The target was a GAF domain-containing protein from a Flavobacteriales bacterium.

Target sequence: MNLASPPLRDLAERLLAEERAPGEGASDPPVARVCGKLGALLSKLAGAAGYRSLLSRALALAQVEAPALKTLHVLPDGKLIGFYEATEGTHKEEFARSEVALVAQLLGLLNTFIGEPLTLQLVKEAWPEIVLDPSSDSPKT

Starting minibinder: MSEEEREELRERFREKMAELLREEMEEAEEEGDEEYAEEVREELENLDEIAENFVDKLEEIAQ

Predicted structure:
Amino acid sequence: MNLASPPLRDLAERLLAEERAPGEGASDPPVARVCGKLGALLSKLAGAAGYRSLLSRALALAQVEAPALKTLHVLPDGKLIGFYEATEGTHKEEFARSEVALVAQLLGLLNTFIGEPLTLQLVKEAWPEIVLDPSSDSPKT
Amino acid sequence: MSEEEREELRERFREKMAELLREEMEEAEEEGDEEYAEEVREELENLDEIAENFVDKLEEIAQ
């Protein structure tokens, strides 16, 4: 089962870009920070076990297409680990695609739980300055 | 949200979360993680209240 539609992959790329740290060498990859921000909200909404279960399901879905993620595990507190092995054994571009896959599957899973409008509101809550374009229509000439 | 929309969201969330938590509990038991299995079981037992709080909190975000 694949919940990561192309629009959700585009959104995932946007969120990962918000968390990319070009300055100091961040100890966590962007995907860990994206999941952490969503996780803070989701844990308050669905409980710690609820968030862990959501993330574990999203990880399992993403691992189907992204072998680099197979070293990742979800700890009881909802934290992802195993990034050292994933990044050491994977080309940079492949790992970036793997990050997109994981975030997109989590967003797709949320869509099945609460629907897209509320999922986007959670994204906006976690990233208040993010610009989400609700319409692709340009002003007509 | 209307009361009907609240009830629909609560039931959808409760049903999907229950399915997910049961699966997670079974996996935790198979791995021998009894402490986590008990935490999941407790969340399942309190799921109706969790679902009510979930909807209340989402309404705060929507307004």
């Amino acid at each position: 089962m694949n919940l990561a539609s192309p629009p959700l992959r585009d959104l995932a790329e946007r969120l990962l870009a918000e968390e990319r740290a070009p300055g100091e060498g961040a100890s966590d990859p962007p995907v860990a920070r994206v999941c952490g921000k969503l996780g803070a909200l989701l844990s308050k909404l669905a409980g710690a076990a609820g968030y862990r279960s959501l993330l574990s399901r999203a990880l399992a879905l993403a691992q189907v297409e992204a072998p680099a993620l197979k070293t990742l595990h979800v700890l009881p507190d909802g934290k992802l680990i195993g990034f050292y092995e994933a990044t050491e054994g994977t080309h940079k571009e492949e790992f970036a695609r793997s990050e997109v896959a994981l975030v997109a599957q989590l967003l797709g899973l949320l869509n099945t739980f609460i629907g897209e409008p509320l999922t986007l509101q959670l994204v906006k809550e976690a990233w208040p300055e993010i610009v989400l374009d609700p319409s692709s229509d340009s002003p007509k000439t | 949200m209307s009361e009907e929309e609240r009830e629909e969201l609560r039931e959808r969330f409760r049903e999907k979360m229950a399915e997910l938590l049961r699966e997670e509990m079974e996996e935790a038991e198979e791995e021998g993680d009894e402490e986590y299995a008990e935490e999941v079981r407790e969340e399942l037992e309190n799921l109706d209240e969790i679902a009510e709080n979930f909807v209340d909190k989402l309404e705060e975000i929507a307004q």

All structures and binding effects described here were predicted by computation and are not laboratory findings.

## Round 1: A62L

For A62L, predicted binding to the target was much higher. Ala62, at the end of the binder's second helix, had only grazed target Gln121, whereas leucine packed against both Gln121 and Leu122. The longer nonpolar side chain probably covered surface that a methyl group could not reach. Binder Arg12 also gained a hydrogen bond to the backbone of target Thr112. This design became the baseline.

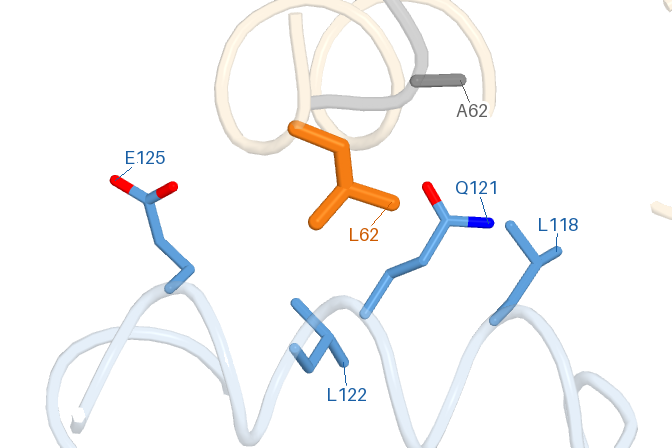
A62L near target Gln121 and Leu122, with the old binder laid onto the new pose; the old side chain is gray, the new one orange and the target's residues blue. Throughout, dashed lines are the polar contacts of just the one model drawn; the text counts only contacts that most of the models share.

## Round 2: L20M and E24M

Against the baseline, L20M with E24M was predicted to bind better. In the first helix, Met20 kept leucine's contacts with target Ser53, Leu54 and Arg57 and added Phe113. Met24 gave up glutamate's salt bridge to target Arg52 and lay against Ser53 and Arg57. Elsewhere, binder Glu27 paired with Arg57 and binder Glu43 hydrogen-bonded to Ser53, while binder Phe13 lost touch with target Ala46.

Flexible methionines may suit this mix of nonpolar side chains and arginine stem, though neither replacement was tested alone. Both were carried forward.

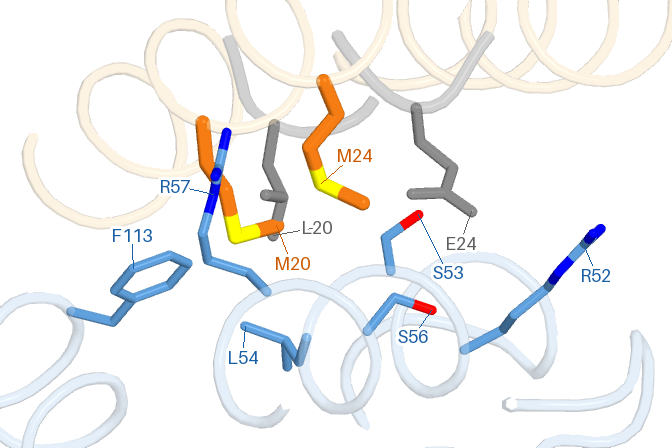
L20M and E24M beside target Arg52, Ser53, Leu54, Arg57 and Phe113.

## Round 3: Y36F

Modelled binding after Y36F was about the same. Either ring, in the second helix, rested against target Arg52, suggesting that the tyrosine hydroxyl added little. The baseline was unchanged.

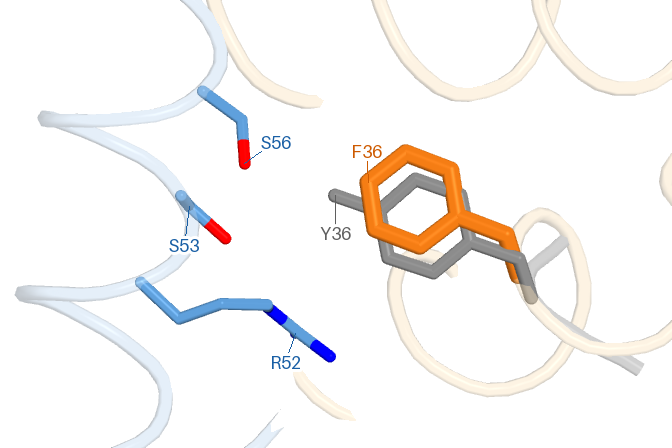
Y36F near target Arg52, Ser53 and Ser56.

## Round 4: E43Q and K57N

For E43Q with K57N, predicted binding was lower. Gln43 still touched target Ala49 and hydrogen-bonded to Ser53, but lost glutamate's bond to the Gly50 backbone. Further along the second helix, Asn57 bonded to the backbone of target Lys44 and packed against Leu45, residues that lysine had only brushed. With gains as well as losses, the contacts did not clearly explain the decline. The pair was dropped.

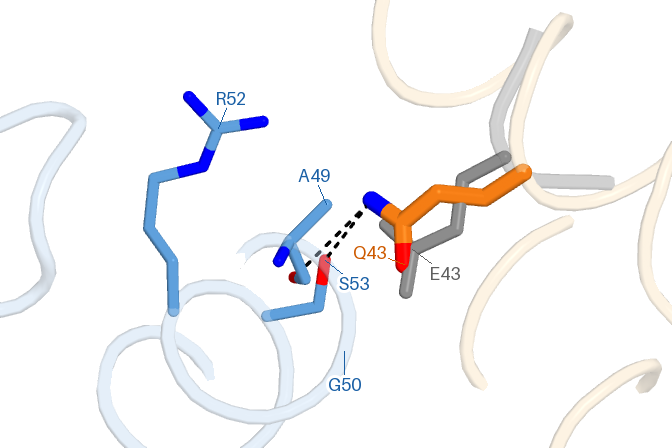
E43Q among target Ala49, Gly50, Arg52 and Ser53.

## Round 5: F13I

Compared with the baseline, F13I was predicted to be roughly equivalent. This first-helix position traded contact with target Phe113 for contact with Ile114, and small gains and losses appeared elsewhere. One hydrophobic neighbor apparently served as well as the other. Phe13 stayed.

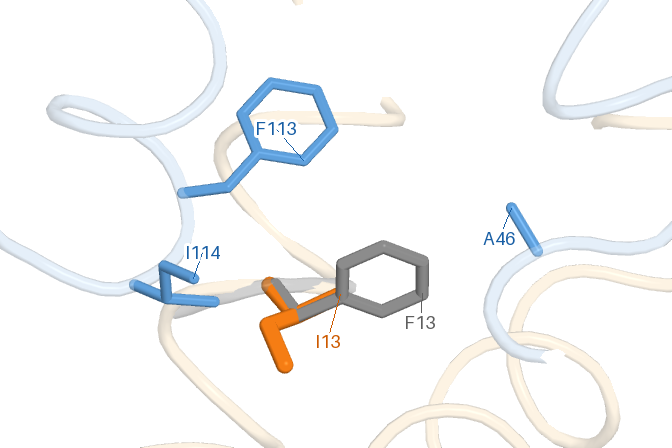
F13I beside target Ala46, Phe113 and Ile114.

## Round 6: M20V and E43Q

Binding after M20V and E43Q was computed to be essentially the same. The shorter Val20 no longer reached target Leu54 but kept Ser53, Arg57 and Phe113. This time Gln43 preserved all of glutamate's contacts, including the Gly50 backbone bond. Binder Glu27 lost its salt bridge to target Arg57, while binder Met24 gained packing on target Ser56 and binder Tyr36 a hydrogen bond to Ser53. These shifts may have balanced out, and the baseline stood.

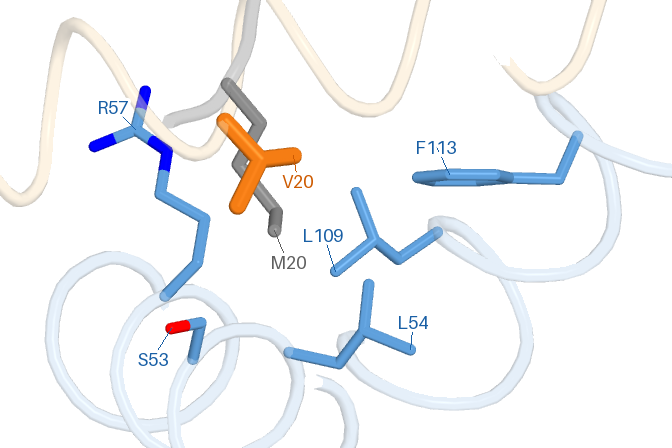
M20V near target Ser53, Leu54, Arg57 and Phe113.

## Round 7: L9V, R12G, L58Q and L62Q

For L9V, R12G, L58Q and L62Q together, predicted binding was far lower. The variant could not be placed reliably, so only the old contacts offered clues. Binder Leu9, Leu58 and Leu62 had covered a largely nonpolar patch including target Leu45, Ile114, Leu118 and Leu122. Binder Arg12 had bonded to the backbone of target Asn111 and Thr112 and rested on Phe113.

Shrinking one leucine, making the others polar and putting glycine in a helix could each have hurt. All were discarded.

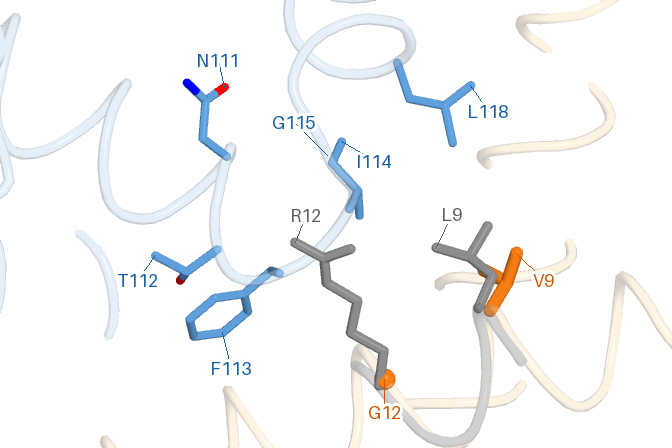
R12G and L9V near target Asn111, Thr112, Phe113, Ile114 and Leu118, with the variant laid onto the earlier design's pose.

## Round 8: M20Y and L62H

Relative to the baseline, M20Y with L62H was predicted to be much worse, and no dependable bound structure emerged. A rigid tyrosine may have been too bulky for methionine's place among target Ser53, Leu54, Arg57 and Phe113. Polar histidine may also have been a poor substitute for leucine against target Leu122. The effects could not be separated, and neither replacement was kept.

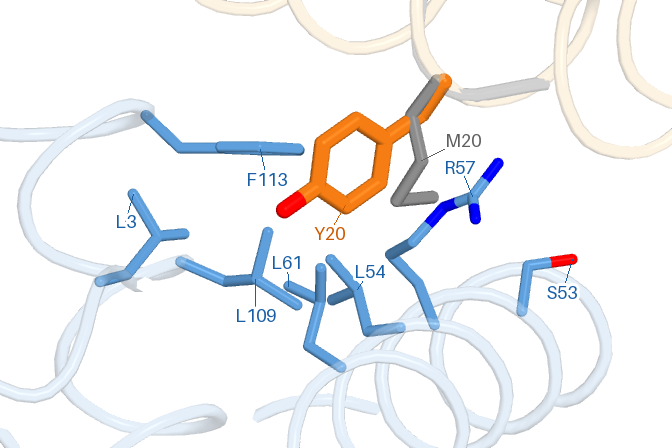
M20Y near target Leu54, Arg57, Leu109 and Phe113, with the variant laid onto the earlier design's pose.

## Round 9: E39S and L62S

Predicted binding after E39S and L62S was weaker. In the second helix, Ser39 lost glutamate's salt bridge and hardly reached target Arg52. Ser62 made a hydrogen bond to target Gln121 in place of leucine's packing on Gln121 and Leu122. An exposed hydrogen bond competes with water and may have been poor compensation, though either replacement could have contributed. The baseline remained.

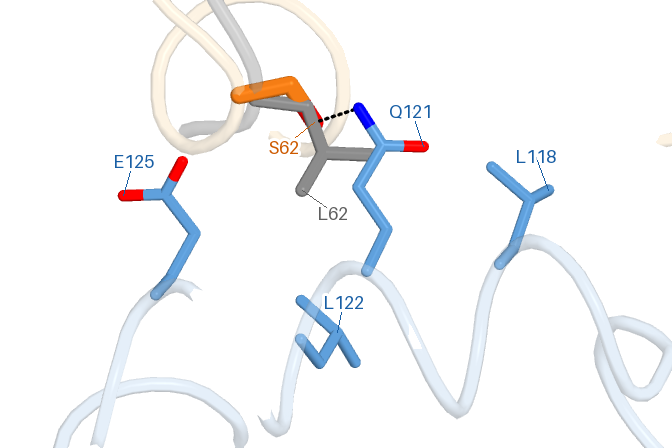
L62S beside target Gln121 and Leu122.

## Round 10: F13Y

For F13Y, predicted binding held steady. Tyrosine met target Phe113 as phenylalanine had, and its hydroxyl found no new partner on the target. The replacement was not adopted.

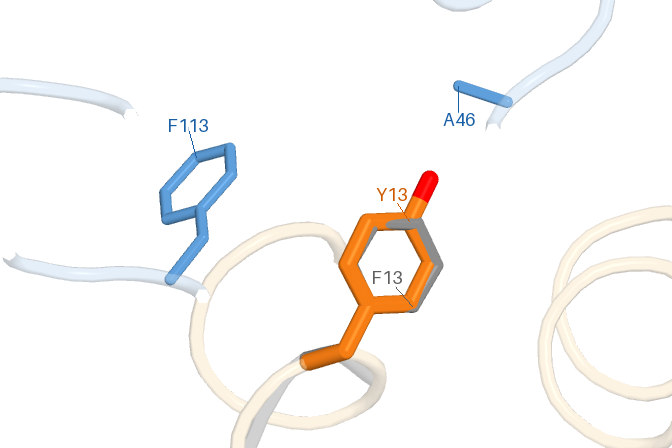
F13Y near target Ala46 and Phe113.

## Round 11: R12M, K16Q, E23T and E43Q

Against the baseline, the combination of R12M, K16Q, E23T and E43Q was predicted to be far worse. Its position on the target was uncertain. Methionine could not supply Arg12's side-chain hydrogen bonds to the backbone of target Asn111 and Thr112, nor threonine Glu23's salt bridge to target Arg57. Binder Lys16 had packed on target Phe113, and Glu43 had bonded to Gly50 and Ser53.

As in round 7, a large drop accompanied the removal of Arg12, which made it a suspect without isolating it. The set was rejected.

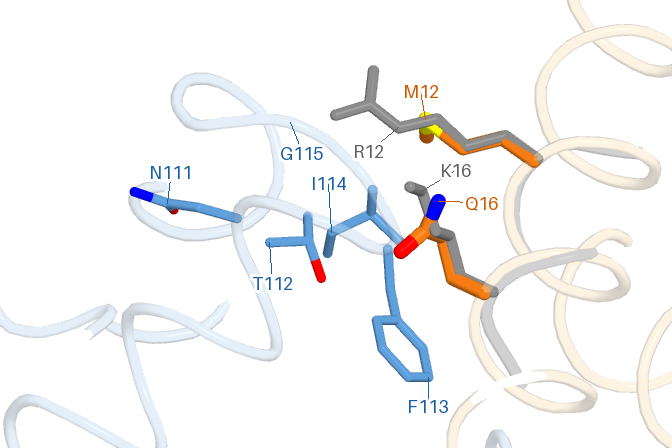
R12M and K16Q near target Asn111, Thr112 and Phe113, with the variant laid onto the earlier design's pose.

## Round 12: K16E, M17Y, Y36F and E43Q

Binding after K16E, M17Y, Y36F and E43Q was predicted to be stronger. In the first helix, Glu16 touched target Thr112 as well as Phe113, and Tyr17 took over methionine's contacts with Leu54 and Phe113. Phe36 stayed against target Arg52. Gln43 kept its bond to Ser53, while its backbone partner changed from Gly50 to Ala49. Binder Met24 and Glu39 gained packing, although some was lost elsewhere, including that between binder Leu62 and target Leu122.

Tyrosine's broad ring may have fitted well against Leu54 and Phe113, but M17Y was never tested alone. All these replacements entered the new baseline.

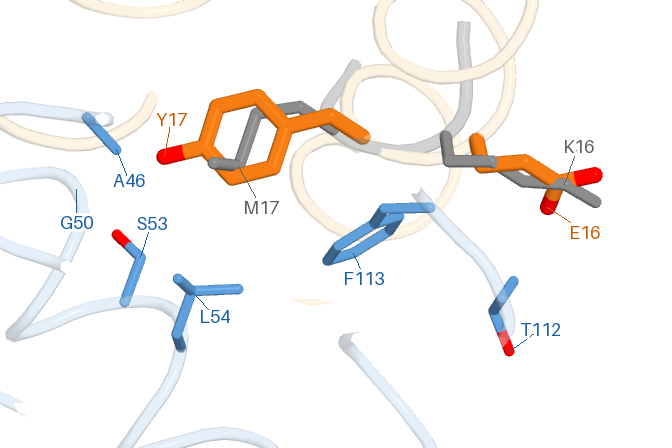
M17Y and K16E near target Leu54, Thr112 and Phe113.

## Round 13: E39S

For E39S alone, computed binding was about level. Serine gave up the salt bridge to target Arg52 and most of the packing on Ala49 and Arg52, yet this seemed to cost little. That pointed to L62S as the likelier cause of the decline in round 9, although the baseline had since changed. Glu39 was retained.

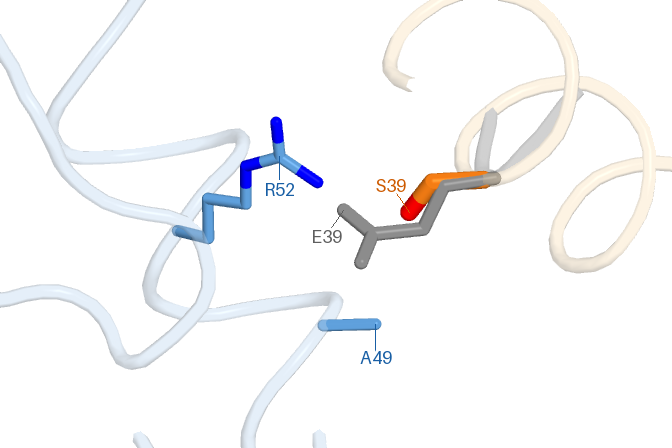
E39S beside target Ala49 and Arg52.

## Round 14: L21Y, M24E, N53Y and I61L

Compared with the baseline, L21Y, M24E, N53Y and I61L together were predicted to be much worse, with no trustworthy placement. Binder Leu21 and Asn53 had only skimmed the target, and tyrosines there may have caused crowding. M24E removed a methionine that had lain across target Ser53, Ser56 and Arg57. I61L changed the branching of a side chain nestled against target Leu41, Leu45 and Glu125. No single cause could be assigned, and none was carried forward.

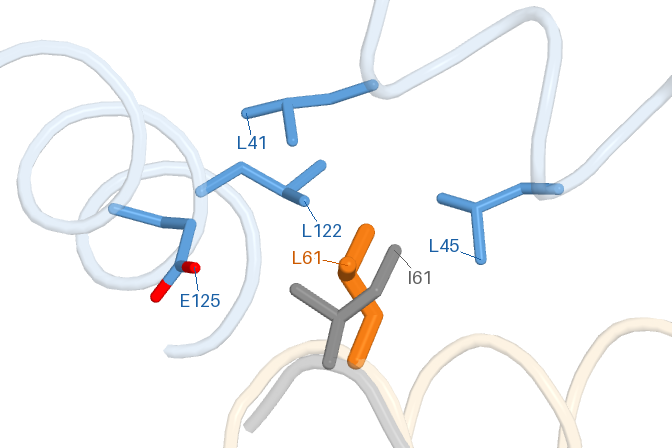
I61L among target Leu41, Leu45, Leu122 and Glu125.

## Round 15: E16K

Modelled binding after E16K was much the same. Lysine packed on target Thr112 and Phe113 just as glutamate had, so the sign of the charge seemed unimportant. This reversal also suggested that K16E had contributed little in round 12. Glu16 stayed.

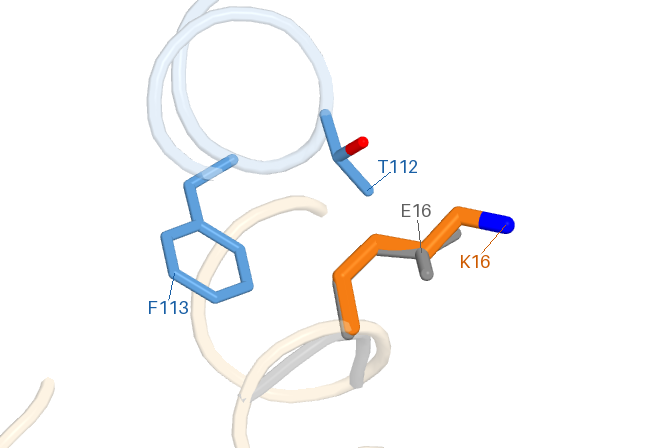
E16K beside target Thr112 and Phe113.

## Round 16: E23W

For E23W, predicted binding was little changed. In this baseline, Glu23 of the first helix only grazed target Arg57, and tryptophan found no lasting contact. Binder Leu62 picked up a contact with target Glu125, but the large ring brought no evident benefit and was not kept.

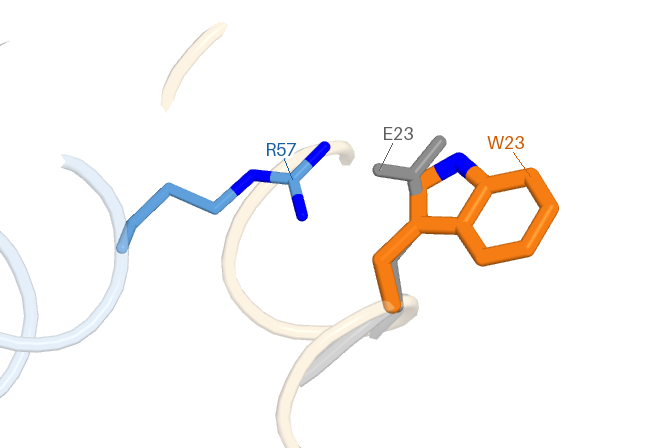
E23W near target Arg57.

## Round 17: E16Y, M20V, E27M and K57R

Against the baseline, E16Y, M20V, E27M and K57R together were predicted to be about equivalent. Tyr16 kept the contacts with target Thr112 and Phe113, and binder Arg57 those with target Lys44 and Leu45. Val20 held on to target Arg57 and Phe113 but lost Ser53, Leu54 and Leu109, and Met27 gave up the salt bridge to target Arg57. New packing by binder Glu23, Phe36 and Ile61 may have offset the losses. The baseline was unchanged.

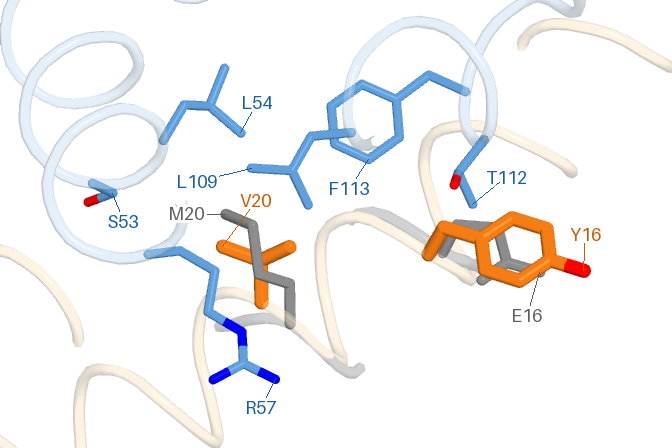
M20V and E16Y near target Leu54, Arg57, Leu109, Thr112 and Phe113.

## The resulting design

The best design came from round 12 and carried K16E, M17Y, L20M, E24M, Y36F, E43Q and A62L. It was predicted to bind far better than the starting minibinder, with a confidently modelled interface.

Final sequence: MSEEEREELRERFREEYAEMLREMMEEAEEEGDEEFAEEVREQLENLDEIAENFVDKLEEILQ

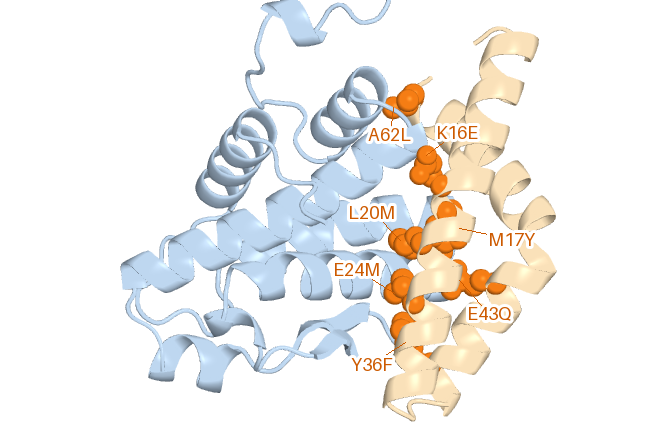
The final complex, with the target pale blue, the binder pale orange and the side chains that differ from the start as orange spheres.

## What the predictions favor

The predictions favored nonpolar coverage of target Leu41, Leu45, Ile114, Leu118 and Leu122, supplied by binder Leu9, Phe54, Leu58, Ile61 and Leu62. The clearest single gain came from leucine at position 62, beside target Gln121. Around target Phe113 and Leu54, they favored a hydrophobic or aromatic residue at binder position 13 and, as parts of combinations, Tyr17 and Met20, with Met24 lying along target Ser53 and Arg57.

Among polar contacts, binder Arg12's bonds to the backbone of target Asn111 and Thr112 looked worth preserving, as did a glutamate or glutamine at position 43 bonding to target Ser53. Positions 16, 23 and 39 were tolerant, and either tyrosine or phenylalanine served at 36.

The changes to avoid were polar residues at binder positions 58 and 62, removal of Arg12, and bulky rings at 20, 21 or 53. Each was tried only alongside other replacements, so these warnings remained inferences.